# Side-chain substitutions in a minibinder against a cyclic nucleotide-binding domain-containing protein

Target, a cyclic nucleotide-binding domain-containing protein: MSIEDDVALLARVPTLRLLGEQALRMLAIGSEQRDFARGDVMFNAGEPADAGYVVQRGSFQITMEDGGFHETVARPGDLIGELALVMPMRRPSTAVALEYSSAVRIARSLFQRVLESDPVAARRLRDEFAARTSQVAHDIIMVGSKLSS

Starting binder, 70 residues: PTKEELKKIQKALLDFQKFALKDINSILDEYEANGKDPEIAIKLLATAIEYRKALEAGKKAFIEEVNKLN

Modelled complex:
């Protein structure tokens, strides 16, 4: 897979899109493709986490450790383990390939180096957060209008 | 939950959204005031990720409960 294809994939991820094109290229160059057969475990809940994964092909089932209702499916362009990119933690979920799949593994150390090289990223992140959470508030207000007598 | 309980949940979610944005703005101010320290940028990102996840989960649960009343 070419660096340009990797950059395009990473740019689909909202958190990563906030980084400039050179930063995305640095992530693409420093990241690693991982391949998974159906049923392969990407990681188990409770394992130390040091990387996030952007799904490139296929799909992964995400099952929370606490056995909650939420089983979700991660698809191409989804980022698994977003917090692991910025802080040490243990995996709160198990990720298992549902089919032949591939993902781009971004180590936390790589992501932190890239973030440090982009002095405007913090402001872009705040702007994106404000836009996203304003949309969430709008959605809640619109749905909540159905509660008027 | 009743309609009245859902209205209280709606208010709590909207209040949380306002709080979260204020907190994020405060962390950005700290970042700017401290020479754009990369550790503060990491704190901003981690905090934003947690707040976004909580708000999205709260929105999803709220919508699901309102839809059950219909």
């Amino acid at each position: 897979m070419s660096i340009e294809d990797d950059v395009a994939l990473l740019a689909r991820v909202p958190t990563l899109r906030l980084l400039g094109e050179q930063a995305l290229r640095m992530l693409a160059i420093g990241s690693e493709q991982r391949d998974f057969a159906r049923g392969d475990v990407m990681f188990n809940a409770g394992e130390p986490a040091d990387a996030g994964y952007v799904v490139q092909r296929g799909s992964f089932q995400i099952t929370m450790e606490d056995g909650g209702f939420h089983e979700t499916v991660a698809r191409p362009g989804d980022l698994i383990g977003e917090l692991a990119l910025v802080m040490p933690m243990r995996r709160p979920s198990t990720a298992v390939a549902l089919e032949y799949s591939s993902a781009v593994r971004i180590a936390r150390s790589l992501f932190q180096r890239v973030l440090e090289s982009d002095p405007v990223a913090a402001r872009r992140l705040r702007d994106e957060f404000a836009a996203r959470t304003s949309q969430v508030a709008h959605d809640i207000i619109m749905v909540g209008s159905k509660l008027s007598s | 939950p009743t309609k009245e309980e859902l209205k209280k949940i709606q208010k709590a979610l909207l209040d949380f959204q306002k709080f979260a944005l204020k907190d994020i703005n405060s962390i950005l101010d700290e970042y700017e005031a401290n020479g754009k320290d990369p550790e503060i940028a990491i704190k901003l990102l981690a905090t934003a990720i947690e707040y976004r996840k909580a708000l999205e989960a709260g929105k999803k649960a709220f919508i699901e409960e309102v839809n059950k009343l219909n």

The site is mostly helical. The binder lays two helices against a target stretch running from Pro119 to Leu147, where hydrophobic side chains such as Leu125, Phe129 and Ile140 lie among charged ones such as Arg126 and Asp139. Binder helix 2 also reaches target Glu82, Leu83, Val86 and Phe111. All structures and binding changes described here are computed predictions, not experimental observations.

Each candidate makes one or two substitutions in the best binder so far, called the incumbent, and is compared with it.

1. L21N, in helix 1, leaves predicted binding unchanged. Leu21 rests against target Phe129 and Ala130. Asparagine keeps the Phe129 contact, loses Ala130 and forms a hydrogen bond with target Thr133, so a polar contact may be compensating for lost packing. The starting design remains the incumbent.

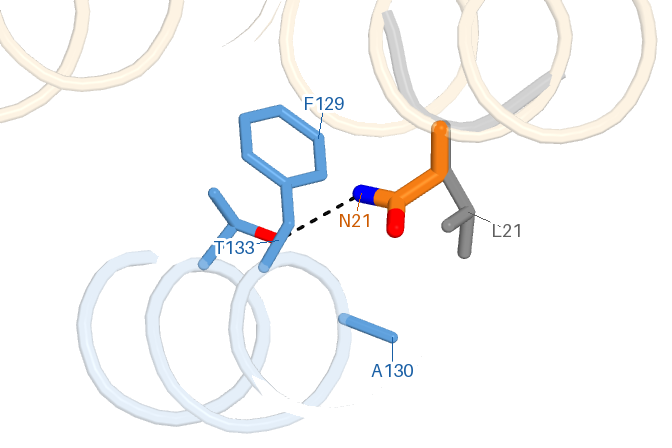
L21N, with the old side chain in gray, the new one in orange, and target Phe129, Ala130 and Thr133 in blue. Each close-up shows one of several predicted models, with close polar atoms joined by dashes; only those that persist from model to model count as bonds in the text.

2. With E50I, in helix 2, the modelled interaction gets stronger. Both glutamate and isoleucine lie against target Leu83, so the partner stays the same while the chemistry changes. A leucine offers nothing to offset the cost of stripping water from a carboxylate, and a hydrocarbon neighbour probably suits it better. E50I is carried forward.

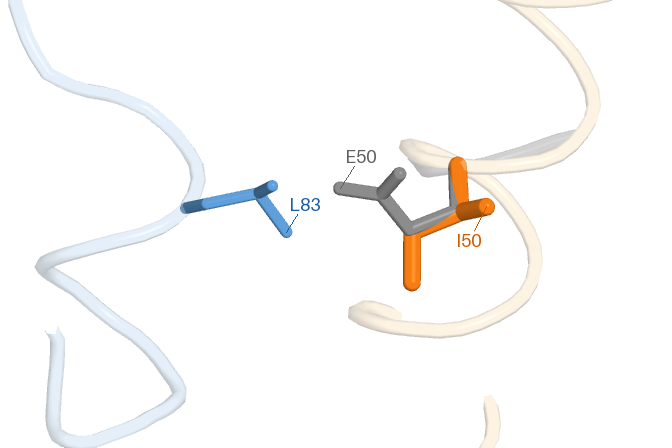
E50I beside target Leu83.

3. I24F and L28I, both in helix 1, come out level with the incumbent in the prediction. Position 24 keeps target Phe129 and trades Arg126 for Leu125, while position 28 trades target Arg123 for Leu125. Among the surrounding shifts, binder Asp29 gains a salt bridge to target Arg126 and binder Glu32 loses one to target Arg123. These exchanges may cancel, and neither substitution is kept.

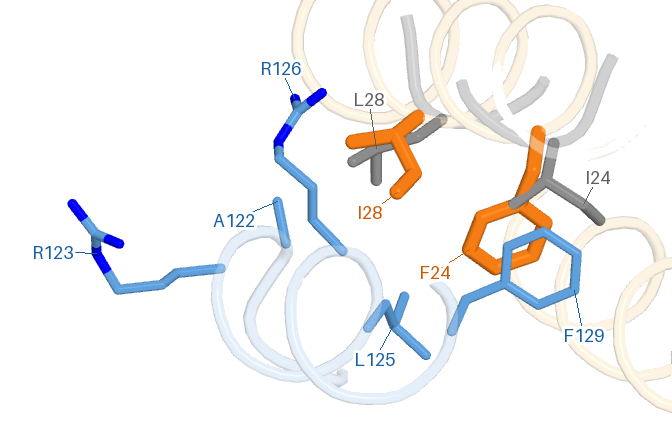
I24F and L28I with target Ala122, Arg123, Leu125, Arg126 and Phe129.

4. Predicted affinity holds steady with L13F, in helix 1. Leucine touches target Ile140, and the larger ring reaches Val136 as well. An additional hydrophobic contact need not bring an advantage, and Leu13 stays.

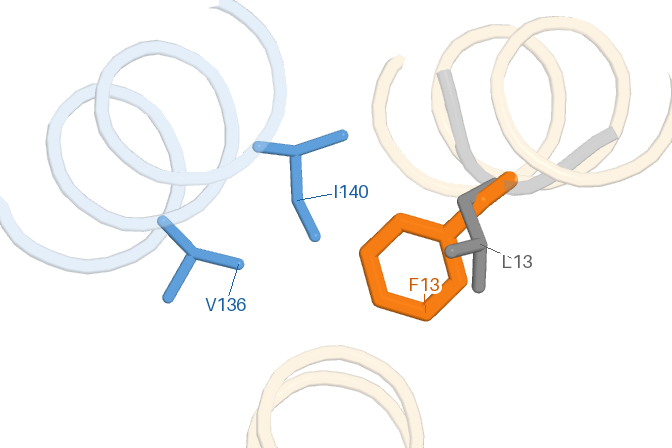
L13F near target Val136 and Ile140.

5. The helix 2 pair P38L and A46L underperforms in silico. Position 38 meets target Glu116 either way. Ala46 only grazes target Leu83, Val86 and Met87, whereas leucine presses on the latter two. Meanwhile binder Ile42 loses target Val86, and binder Ile50 loses target Leu83. The added bulk may displace these neighbours, although removing proline near the start of the helix could also matter. Both substitutions are dropped.

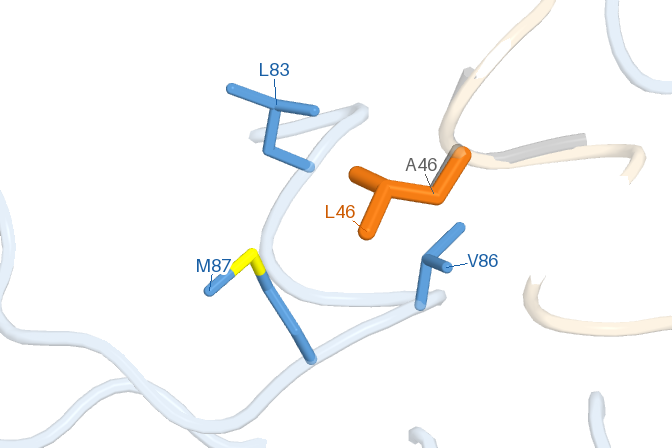
A46L facing target Leu83, Val86 and Met87.

6. K36E, in the loop between the helices, makes no appreciable difference to predicted binding. Lysine and glutamate each just brush target Pro119, which suggests that the position is too peripheral for a charge reversal to matter. The incumbent stands.

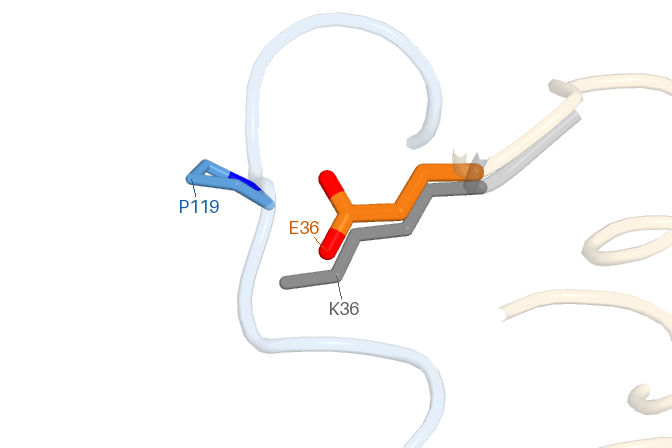
K36E near target Pro119.

7. F62Y, in helix 2, matches the incumbent in silico. Phe62 covers target Ile140, Val143, Gly144 and Leu147, and tyrosine retains all but Leu147. Farther away, binder Ile42 loses target Val86. The patch appears to tolerate the added hydroxyl without rewarding it, and Phe62 is retained.

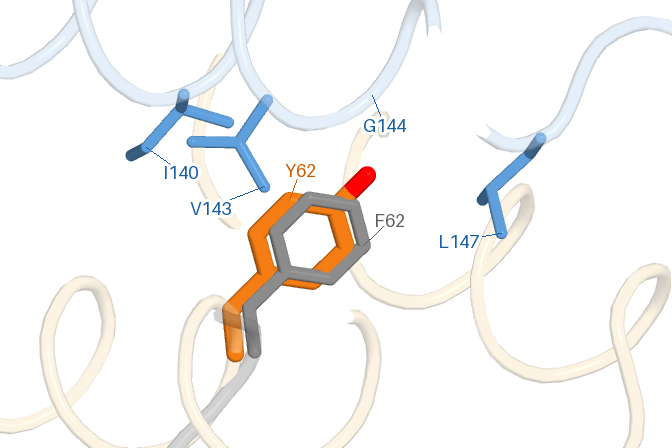
F62Y with target Ile140, Val143, Gly144 and Leu147.

8. Predicted binding is unchanged by K53S, in helix 2. Lys53 makes only marginal contact with target Glu82 in this incumbent, and the short serine has no lasting partner. Binder Gln10 also loses packing against target Ile140. The lysine seems to contribute little here, and the substitution is not adopted.

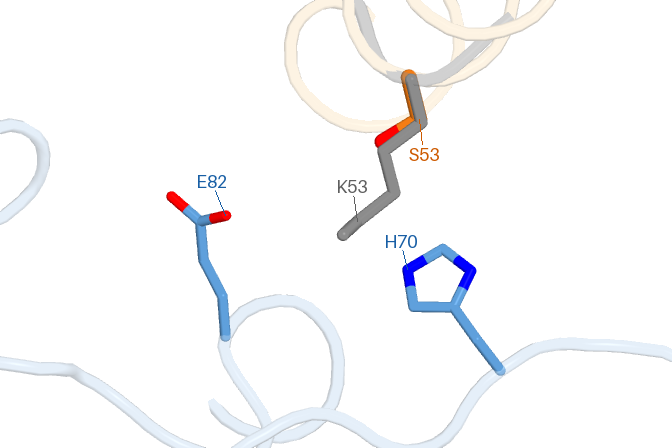
K53S with target His70 and Glu82.

9. L28A, in helix 1, comes out ahead in the prediction. Leucine contacts target Ala122, Arg123 and Arg126, while alanine keeps only Arg126. Binder Asp29 gains a salt bridge to that arginine, and binder Tyr31 packs against target Val120 and hydrogen-bonds to its backbone. In exchange, binder Ile24 and Asn25 lose packing and a hydrogen bond, respectively, with Arg126, and binder Glu32 loses its bridge to Arg123. A small side chain may let the helix settle differently, but candidate 3 shows similar new bonds without benefit, so the contacts do not fully explain the result. L28A joins the incumbent.

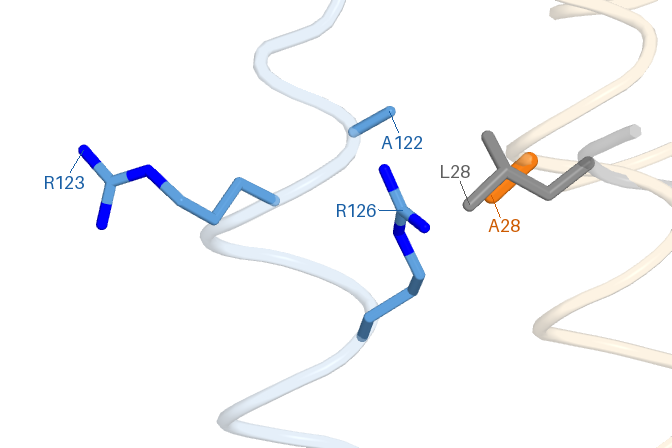
L28A beside target Ala122, Arg123 and Arg126.

10. When L45W and K53D are made together in helix 2, predicted affinity increases. Leu45 contacts target Phe111, Leu115 and Leu125; tryptophan keeps these and extends to Thr15, Leu18 and Leu19. Asp53 gives up the salt bridge that Lys53 now makes with target Glu82. The bonds gained in candidate 9 also disappear, as binder Ile24 and Asn25 recover their contacts with target Arg126 and binder Tyr31 bonds to the backbone of target Pro119. The broad indole plausibly fills a hydrophobic pocket more completely, though neither substitution is tested alone. Both are carried forward.

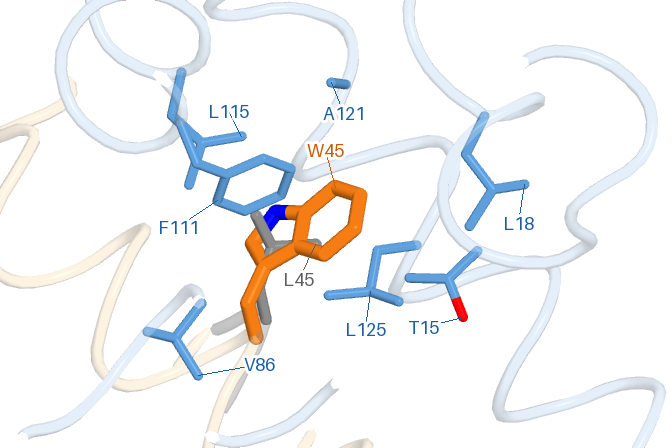
L45W among target Thr15, Leu18, Val86, Phe111, Leu115, Ala121 and Leu125.

11. K7V in helix 1 and F62M in helix 2 leave the modelled interaction about as strong as before. Valine still touches target Leu147 but cannot make the lysine's hydrogen bond to its backbone. Methionine keeps only target Ile140 from the ring's patch, and binder Gln10 loses its bond to that residue's backbone. The contacts do not explain why these losses cost so little. Neither substitution is kept.

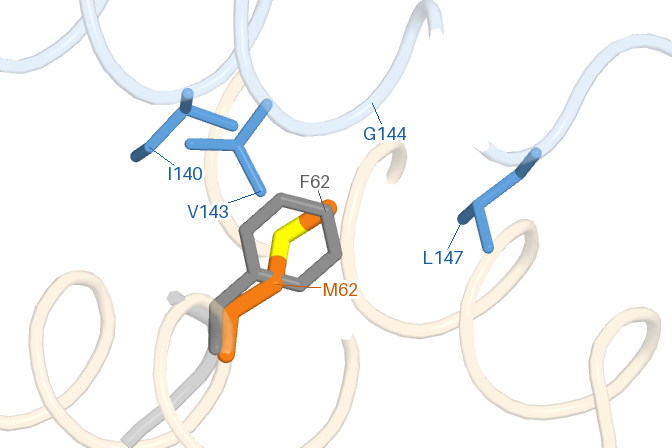
F62M with target Ile140, Val143, Gly144 and Leu147.

12. With L6K in helix 1 and K59M in helix 2, predicted binding is reduced. Position 6 still meets target Leu147, but now brings a charge to that hydrophobic residue, and binder Lys7 loses its backbone bond there. Met59 preserves packing against target Val136 and Ile140 but forfeits the lysine's salt bridge to Asp139. Either change could be responsible, and the incumbent stands.

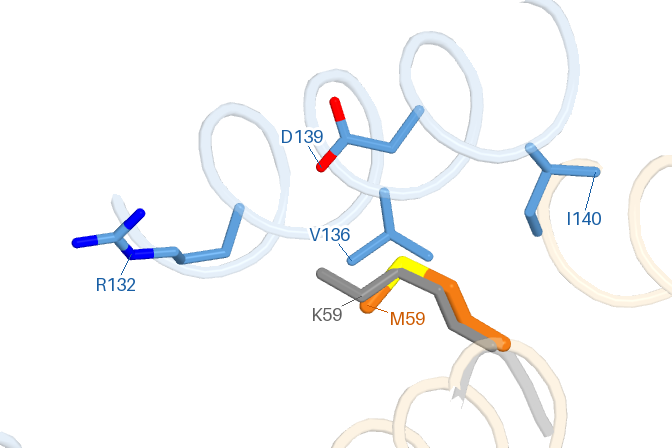
K59M with target Arg132, Val136, Asp139 and Ile140.

13. Q10H and Y31L, both in helix 1, come out behind in the prediction. Histidine preserves the glutamine's hydrogen bond to the backbone of target Ile140 and adds packing. Tyr31 lies against target Pro119 and Ala122 and bonds to the Pro119 backbone, whereas leucine scarcely reaches Ala122. Losing the tyrosine looks the likelier cause, but the pairing leaves that unproven. Both are discarded.

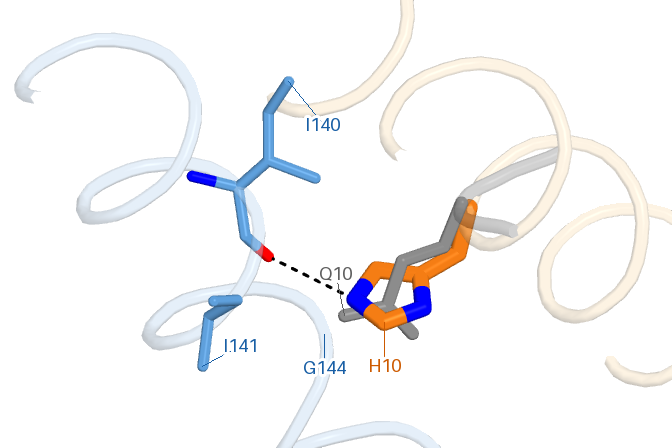
Q10H near target Ile140, Ile141 and Gly144.

14. A20Q, in helix 1, has little effect on predicted affinity. Both residues touch target Phe129, and the longer glutamine finds no new target partner. Binder Leu55 gains target Val136, while losses include the contact of binder Leu21 with Phe129 and the hydrogen bond from binder Arg52 to target Thr15. Ala20 stays.

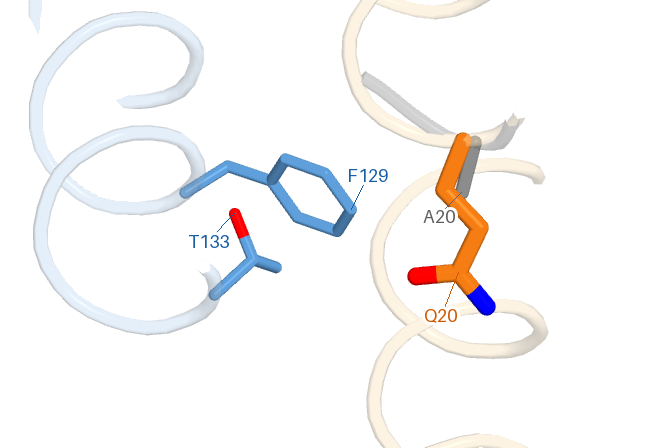
A20Q beside target Phe129 and Thr133.

15. I24V in helix 1 and E39K in helix 2 perform on a par with the incumbent in silico. Valine, like isoleucine, reaches target Arg126 and Phe129, and position 39 has no persistent target contact with either charge. The interface probably changes very little, and the pair is not kept.

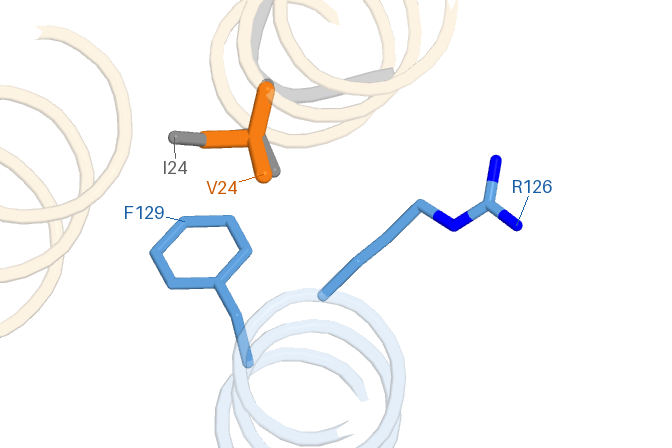
I24V with target Arg126 and Phe129.

16. Q17I, in helix 1, leaves predicted binding where it is. Isoleucine retains the glutamine's contacts with target Thr133 and Ala137 and adds Val136. Binder Leu55 loses Thr133, however, and binder Lys7 loses its bond to target Leu147, perhaps offsetting the gain. Gln17 remains.

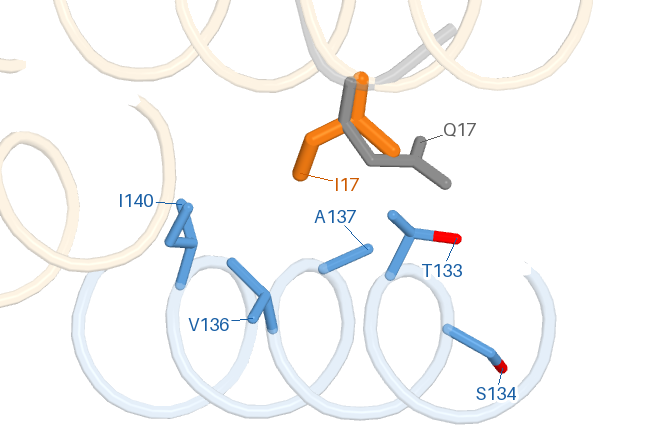
Q17I among target Thr133, Ser134, Val136, Ala137 and Ile140.

17. Y31F in helix 1 and I63M in helix 2 tie with the incumbent in the prediction. Phenylalanine lacks the hydroxyl that bonds to target Pro119, yet still lies against Pro119 and Ala122. Position 63 touches target Val143 either way. Read alongside candidate 13, this suggests that the ring at position 31 matters more than its hydrogen bond. Neither substitution is adopted.

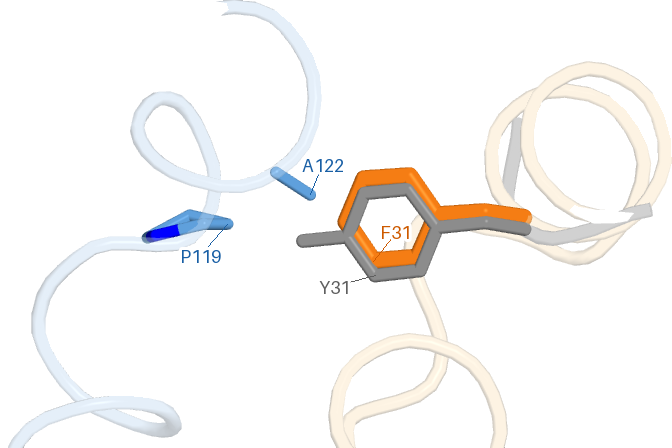
Y31F beside target Pro119 and Ala122.

The best design overall is candidate 10, which carries L28A, L45W, E50I and K53D and comes out far ahead of the start in the prediction, with a confidently modelled interface.

Final binder: PTKEELKKIQKALLDFQKFALKDINSIADEYEANGKDPEIAIKLWATAIIYRDALEAGKKAFIEEVNKLN

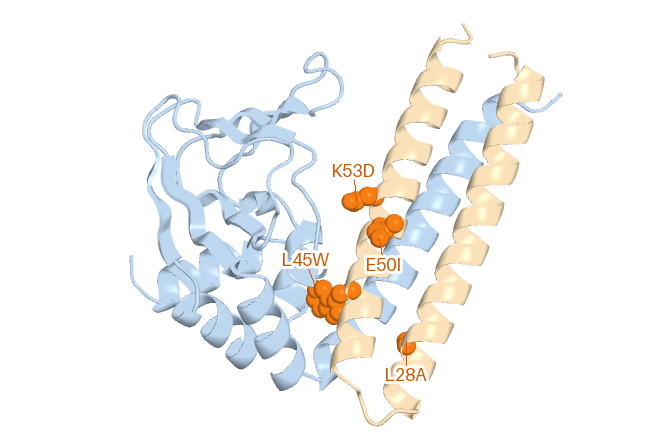
The final complex, with the target in pale blue, the binder in pale orange and the side chains that differ from the start as orange spheres.

Against this target, the predictions favor hydrophobic side chains sized to their surroundings. On binder helix 2, that means isoleucine over glutamate at position 50, facing target Leu83. Tryptophan at 45, tested only together with Asp53, reaches into the pocket around target Leu18, Phe111 and Leu125. On helix 1, the predictions favor a small residue at 28 and probably an aromatic ring at 31.

Binder Leu13, Leu14, Leu21, Ile24 and Phe62 cover the target surface from Phe129 to Leu147, where the alternatives tried at 13, 21, 24 and 62 are tolerated without predicted gain. Binder Arg52, Glu56 and Lys59 supply complementary charges to target Glu82, Arg132 and Asp139, respectively.

The warnings are less certain, because each comes from paired substitutions. The predictions disfavor added bulk at binder position 46 with the loss of Pro38, a charge at 6 with the loss of the Lys59 salt bridge, and removal of the ring at 31 with histidine at 10.